# Single edits to a nanobody against Massilimicrobiota Hsp90

The target was the molecular chaperone Hsp90 from Massilimicrobiota, possibly a single domain of it.

Target sequence: MNAKQLDEVVHKTQELIKTPTCCQELKEMAEKWLKSIGSENEALMTQQYMTELKEDIMPIDNLIAFASSKDGQIYFGESKAKEIVRHSQEIQAQGAQYCDCPACAIVEDILKTLEG

Starting nanobody, numbered sequentially along the chain: EVQLVESGGGVVQPGRSLRLSCAASGFTISDGNMHWVRQAPGKGLEWIGNINTRGSAYYNPSLKSLVTISRDDSTNTLYLQMNSLRAEDTAIYYCARSKGGHSYEGGKIGPFDSWGKGTLVTVSS

This is the structural model for those sequences.
Amino acid sequence: MNAKQLDEVVHKTQELIKTPTCCQELKEMAEKWLKSIGSENEALMTQQYMTELKEDIMPIDNLIAFASSKDGQIYFGESKAKEIVRHSQEIQAQGAQYCDCPACAIVEDILKTLEG
Amino acid sequence: EVQLVESGGGVVQPGRSLRLSCAASGFTISDGNMHWVRQAPGKGLEWIGNINTRGSAYYNPSLKSLVTISRDDSTNTLYLQMNSLRAEDTAIYYCARSKGGHSYEGGKIGPFDSWGKGTLVTVSS
Repeated sequence: MNAKQLDEVVHKTQELIKTPTCCQELKEMAEKWLKSIGSENEALMTQQYMTELKEDIMPIDNLIAFASSKDGQIYFGESKAKEIVRHSQEIQAQGAQYCDCPACAIVEDILKTLEG
Repeated sequence: EVQLVESGGGVVQPGRSLRLSCAASGFTISDGNMHWVRQAPGKGLEWIGNINTRGSAYYNPSLKSLVTISRDDSTNTLYLQMNSLRAEDTAIYYCARSKGGHSYEGGKIGPFDSWGKGTLVTVSS
């Protein structure tokens, strides 16, 4: 990862931490990664951060499948689950590969930069 | 064989606290995302919250201030602490497991692959 890419990921990570839809586990990993920059642990922490980002980002197909399921109705409630399916199908038809919530949007940008 | 067994239910007065337990067998409890779900009489299932494989807990926003989920890896047991109980908290309380999961709105979500048989909590004067 070059210096320009690192600066971009640092900025987006700082934004991600402030995002209400970012889960606590990702916030904690992101904070640890930021503290590791310039240390002997940077390479290891970058691998762990990338793994966490990939695990957490929500593919749009997975969201549709879950929200359409009985388990999704339990998790969200019936009304919200239907709204999620309708919105997700709409953005998928427009080309989205992932959920468009603020956290997922930032995670997608970070992953594009890290995978490069 | 995966088994989940809830306990600690019973009759409790409003305003009191109660801790439910879920004993897991057939898997290591920290390898799954563990959930609490309840069903009030005549109503559908309501998700309470979960604790993921890394030990982070997430809650239904409507219940967040009233409940705490924890896990004891040494006893392979999931806990639900409920405070300031109200009559509307009367329900059958289930523990459930899911594997994997992606983040949505601050929590990890995924399908449930194992369920307990439930423990009844009745909040009554």

All structures and binding changes described here were predicted by computation, and none was measured.

## G107P

Replacing G107 in the binder's CDR3 loop with proline greatly decreased predicted affinity. The glycine had only grazed target C23, and the mutant could not be placed on the target with confidence. Since there was little contact to lose, proline probably imposed a backbone shape that did not suit the loop. The starting design remained the template, the best design so far and the basis for the next edit.

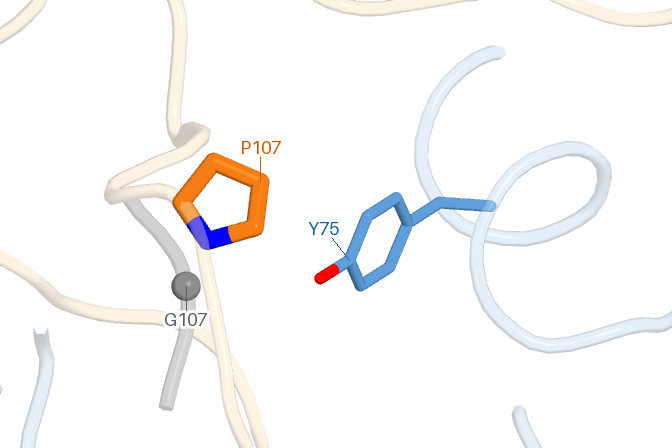
G107P is shown beside target Y75, with the old residue in gray, the new one in orange and the target in blue. Each close-up shows one of several predicted models, with close polar atoms joined by dashes; the text goes by what most predictions agree on, which may be fewer bonds.

## K108Y

Predicted affinity fell sharply with the CDR3 edit K108Y, and the template kept its lysine. That side chain had formed salt bridges with target E25, E52 and D56, whereas the mutant had no reliable bound arrangement. A neutral aromatic ring cannot balance a cluster of carboxylates, so the lost positive charge was a likely cause.

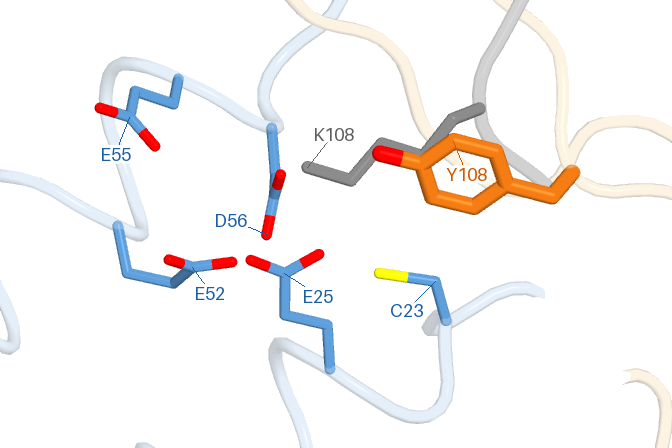
K108Y is shown with target C23, E25, E52, E55 and D56.

## I109L

The I109L mutant, also in CDR3, showed a large decrease in predicted affinity and was set aside. The isoleucine had rested against a hydrophobic patch of target M58, F66, Y75 and F76; with leucine, the binding mode was uncertain. Leucine is similar in size and hydrophobicity but branches one carbon farther from the backbone, which suggested that exact shape mattered here.

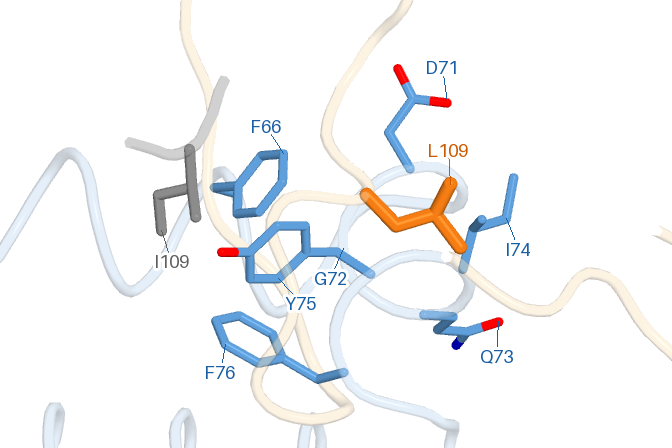
The I109L mutant is overlaid on the template's pose, with target residues including F66, Y75 and F76.

## F112D

Aspartate in place of CDR3 residue F112 lowered predicted affinity severely, so F112D was dropped. The phenylalanine had packed against target D71 and I74 while its backbone formed a hydrogen bond to D71. No dependable complex emerged for the mutant. The edit probably removed useful nonpolar surface and also brought a negative charge toward an acidic target residue.

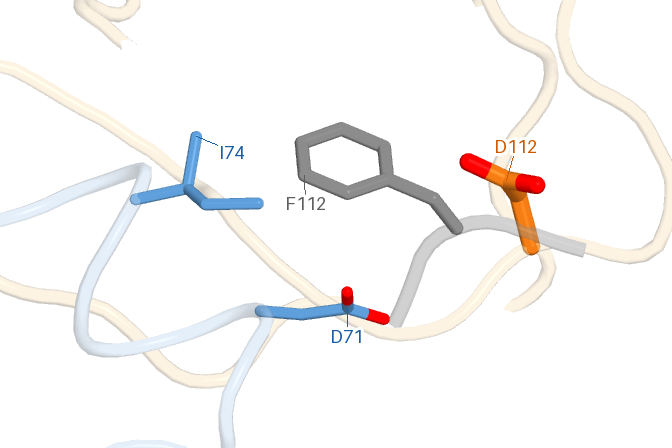
The F112D mutant is superimposed on the template's pose beside target D71 and I74.

## I109M

With I109M, predicted affinity dropped far below that of the template, which stayed unchanged. The mutant could not be positioned reliably against the target, where isoleucine had met M58, F66, Y75 and F76. Methionine is nonpolar but longer and more flexible. Together with the leucine result, this implied a preference for isoleucine's compact, β-branched shape.

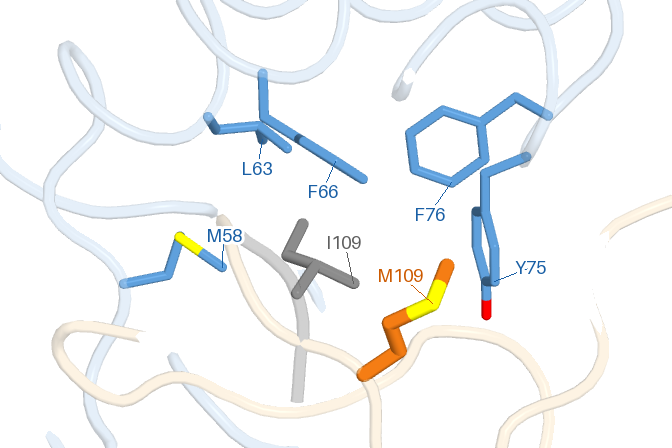
I109M is shown among target M58, L63, F66, Y75 and F76.

## Y104P

The CDR3 edit Y104P caused a steep decrease in predicted affinity and was not kept. The tyrosine had nestled against target L63, F76, I84 and C99, and the mutant's placement was unresolved. Proline both removes the aromatic ring and restricts the backbone, and this mutant could not separate the two effects.

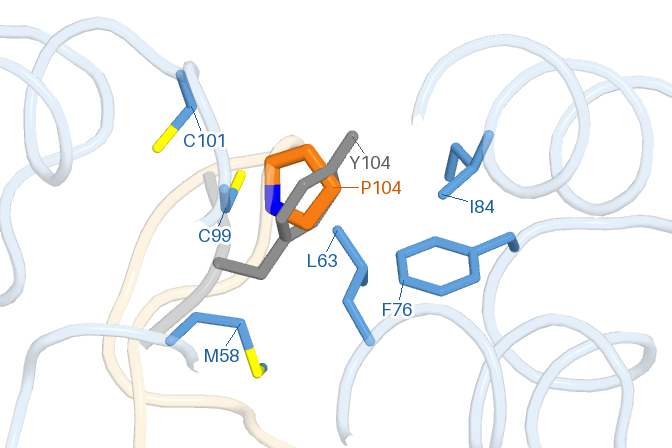
Y104P is shown with target residues including L63, F76, I84 and C99.

## N33Y

Changing N33 in CDR1 to tyrosine greatly increased predicted affinity. The asparagine had made no consistent contact, whereas the tyrosine lay against target E25 and formed a hydrogen bond with it. Binder R54 also gained packing against target E28. The longer side chain apparently spanned a gap that asparagine could not, offering its hydroxyl to the carboxylate. The N33Y mutant became the template.

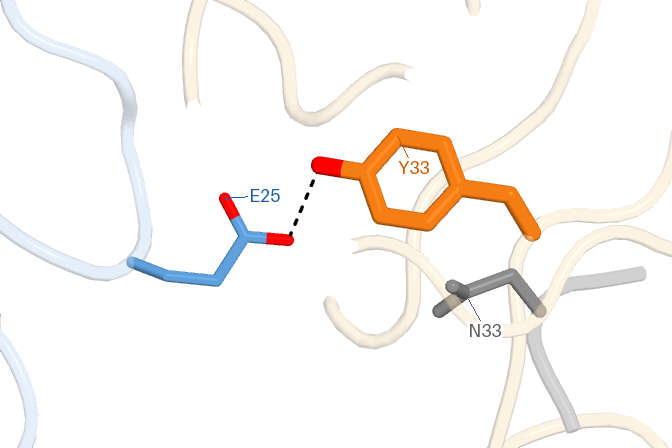
N33Y is shown next to target E25.

## G101A

Predicted affinity decreased when G101A was made in CDR3 of the new template, so the glycine stayed. Both residues merely brushed target E55 and D56. Elsewhere, binder R54 came close to target K32, another positive charge. That repulsion or reduced loop flexibility may have contributed, but the contacts at the edited position offered no explanation.

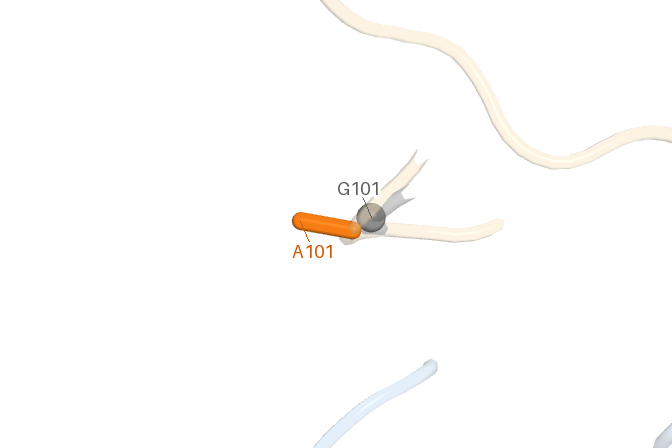
G101A is shown with no target residue near enough to be drawn.

## Y104M

Methionine at binder position 104 brought a large loss of predicted affinity, and Y104M was discarded. No convincing bound structure was obtained. Methionine lacks proline's backbone restriction, so this result pointed to the tyrosine side chain itself, whose broad, rigid ring probably fitted target L63, F76, I84 and C99 better than a flexible chain could.

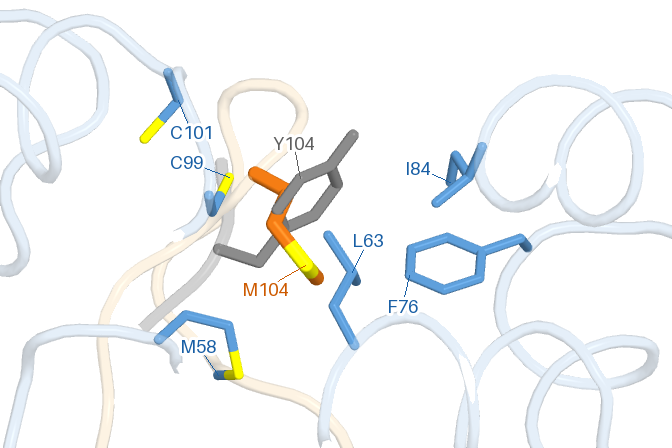
Y104M is shown with target residues including L63, F76, I84 and C99.

## G110L

The CDR3 mutant G110L had much lower predicted affinity than the template and was not carried forward. The glycine had made only glancing contact with target F66, and the mutant's position on the target was uncertain. Although leucine can pack well against phenylalanine, there may have been no room for it, or the loop may have needed a conformation favored by glycine.

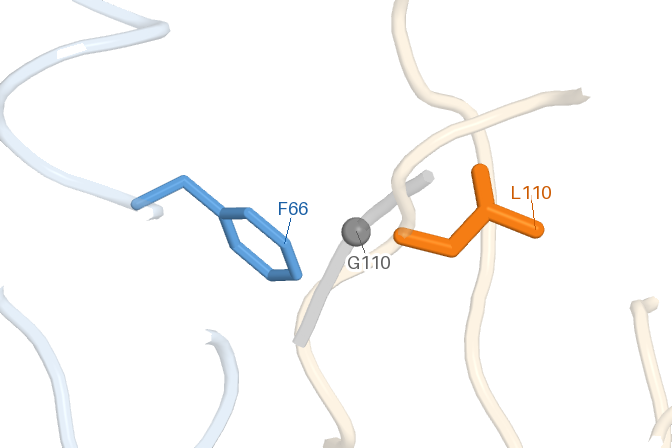
G110L is shown beside target F66.

## G106Q

A large decrease in predicted affinity followed the CDR3 edit G106Q, leaving the template as it was. The glycine had shared a main-chain hydrogen bond with target T21, while the mutant gave no trustworthy complex. Glutamine has the same backbone groups, so the difficulty more likely lay in its bulk or its narrower range of backbone angles.

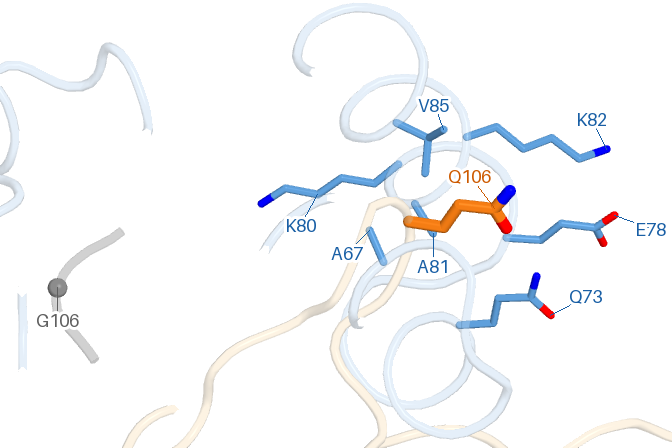
The G106Q mutant is overlaid on the template's pose, with target residues including Q73, E78, K80 and K82.

## G101I

G101I reduced predicted affinity heavily and was rejected. Like glycine, isoleucine hardly reached target E55 and D56, but contacts shifted elsewhere. Binder R54 traded its packing and salt bridge with target E28 for a salt bridge with target E52. Binder Y58 gained packing against target Q24 and E25, and binder W47 lost its packing against target I74. Because isoleucine cost more than alanine, added bulk here may have disturbed how the nanobody sat on the target.

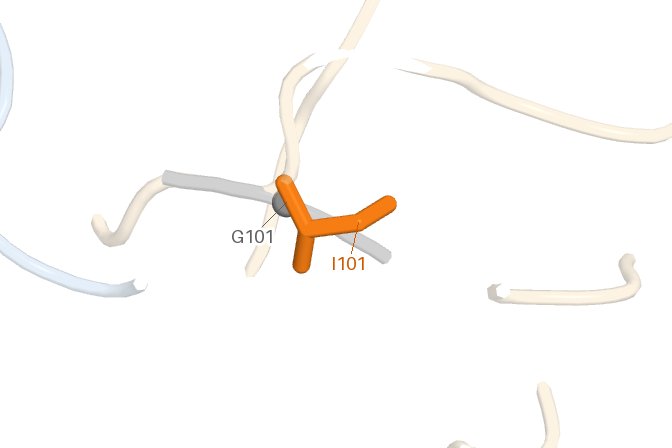
G101I is shown without target residues, as none lay close enough to be drawn.

## G107D

Predicted affinity rose with G107D in CDR3. Where glycine had only skimmed target C23, aspartate formed a hydrogen bond with target Y75. A carboxylate is a good acceptor for a tyrosine hydroxyl, which plausibly accounted for the gain. The position therefore did not require glycine, and the earlier loss was probably due to proline's particular constraints. The template now carried N33Y/G107D.

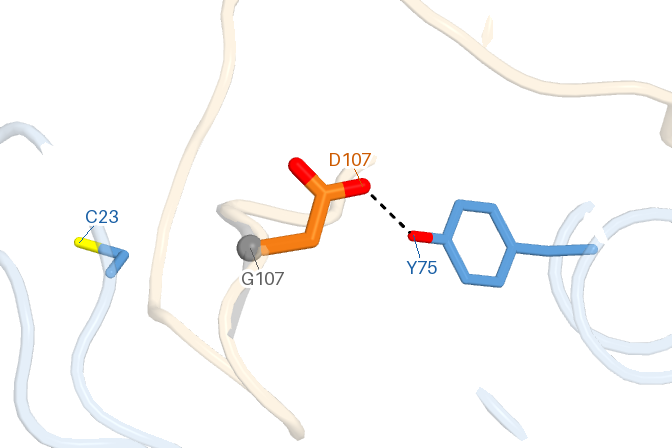
G107D is shown with target C23 and Y75.

## Y104R

Made on this template, Y104R decreased predicted affinity, and the tyrosine was retained. Arginine still packed against target L63 and I84 but no longer against F76 or C99. It also placed a positive charge near target K80, which lost its salt bridge with binder E105. Poorer packing and charge repulsion probably both contributed.

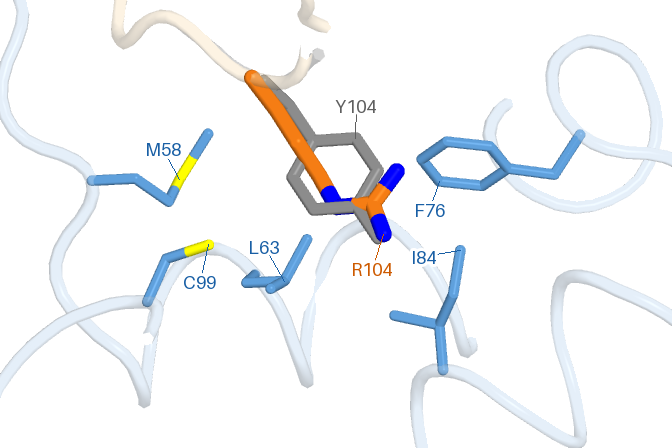
Y104R is shown among target M58, L63, F76, I84 and C99.

## N50R

The CDR2 edit N50R cut predicted affinity sharply and was left out of the template. Asparagine and arginine each made only marginal contact with target Y75, and binder K108 even gained a salt bridge with target E55. The contacts did not explain the decrease.

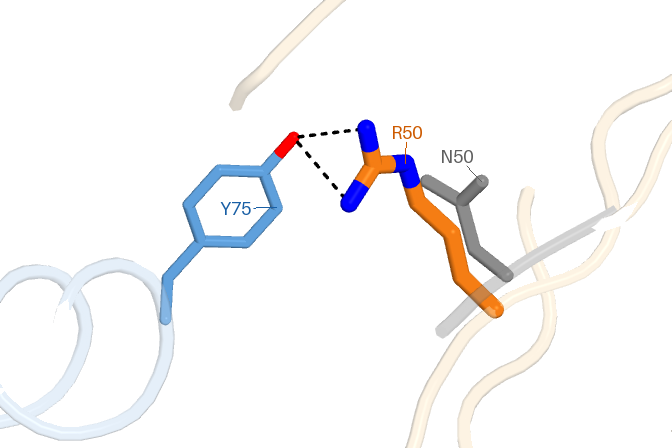
N50R is shown beside target Y75.

## N52H

Histidine in place of CDR2 residue N52 produced a major drop in predicted affinity, so the asparagine remained. In the template it had lightly touched target Q24 and E25; with histidine, no bound orientation was well supported. The bulkier ring may have fitted poorly so close to the target surface.

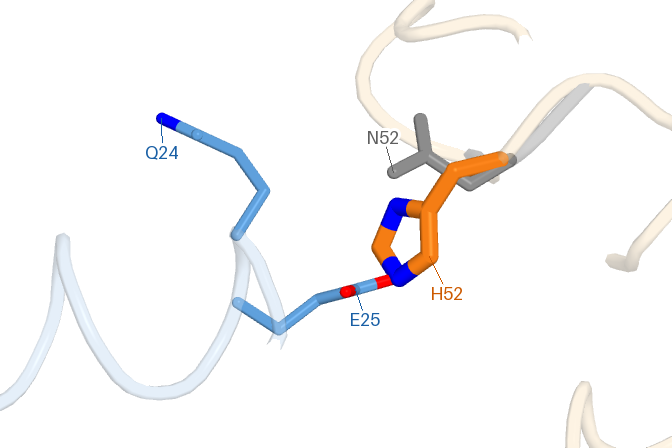
The N52H mutant is superimposed on the template's pose near target Q24 and E25.

## G106P

Predicted affinity was far lower for G106P, and the template did not change. The mutant could not be confidently placed. Proline has a constrained backbone and no amide hydrogen, either of which could have disrupted the main-chain hydrogen bond to target T21. Since glutamine had also fared badly, the simplest inference was that this position needed glycine's small size or flexibility.

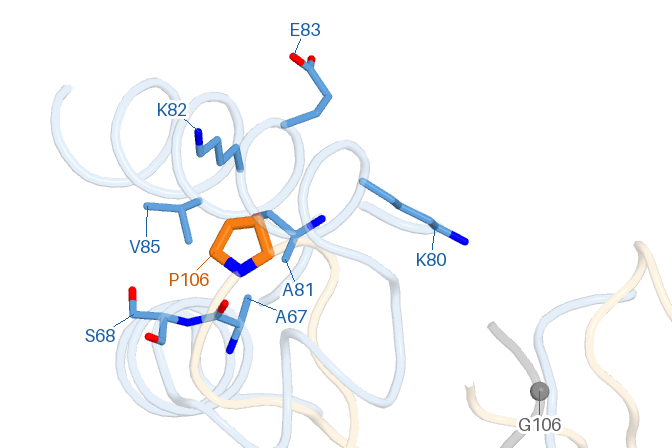
The G106P mutant is overlaid on the template's pose, with target residues including A67, S68, K80 and A81.

## S103M

The CDR3 edit S103M increased predicted affinity. Serine had packed against target C23 and D56 and shared a main-chain hydrogen bond with D56. Methionine preserved these contacts and extended to target C22, L26, A103 and C104. Its long, nonpolar side chain probably filled a largely hydrophobic recess, outweighing the loss of the salt bridge between binder K108 and target E52. The edit was added to the template.

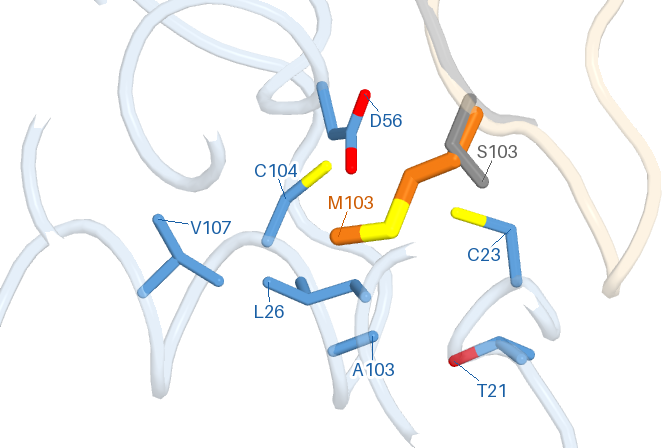
S103M is shown with target residues including C23, L26, D56, A103 and C104.

## The final design and what the target favored

The best design overall was N33Y/S103M/G107D, with a confidently modelled interface and much higher predicted affinity than the starting nanobody.

Final sequence: EVQLVESGGGVVQPGRSLRLSCAASGFTISDGYMHWVRQAPGKGLEWIGNINTRGSAYYNPSLKSLVTISRDDSTNTLYLQMNSLRAEDTAIYYCARSKGGHMYEGDKIGPFDSWGKGTLVTVSS

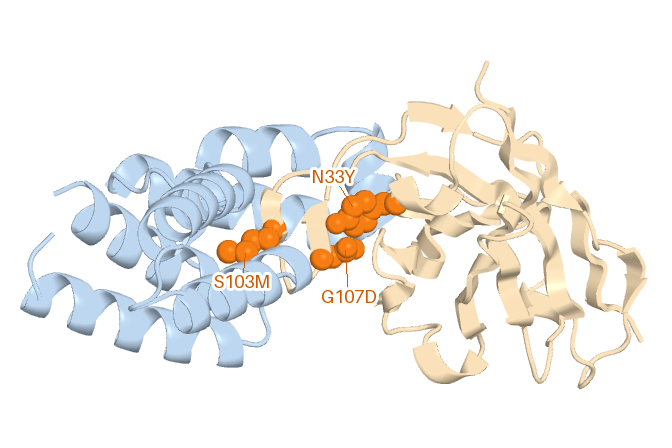
The final complex is shown with the target in pale blue, the binder in pale orange and the N33Y/S103M/G107D side chains as orange spheres.

The predictions favored an interface carried mainly by CDR3, with closely fitted hydrophobic side chains. Binder M103 reached the surface around target L26, binder Y104 met target L63, F76 and I84, and binder I109 sat against target M58, F66, Y75 and F76. Binder F112 covered target I74 together with framework residues V37, L45, W47 and W115. Those framework positions were not varied, nor was binder H102, which contacted the target between E55 and N62.

Around this core, the predictions favored matched polar groups: binder Y33 for target E25, binder D107 for target Y75, and a positive K108 on the binder for the acidic patch around target D56. Binder E105 paired with target K80, and binder R54 with target E28.

The edits to avoid, judged by predicted affinity, were side chains added at binder G101, G106 or G110, proline at the tested CDR3 positions, and bulkier residues at binder N50 or N52. The predictions also disfavored a positive charge near target K80, an acid in place of binder F112, loss of the ring at binder Y104, and even conservative replacements of binder I109.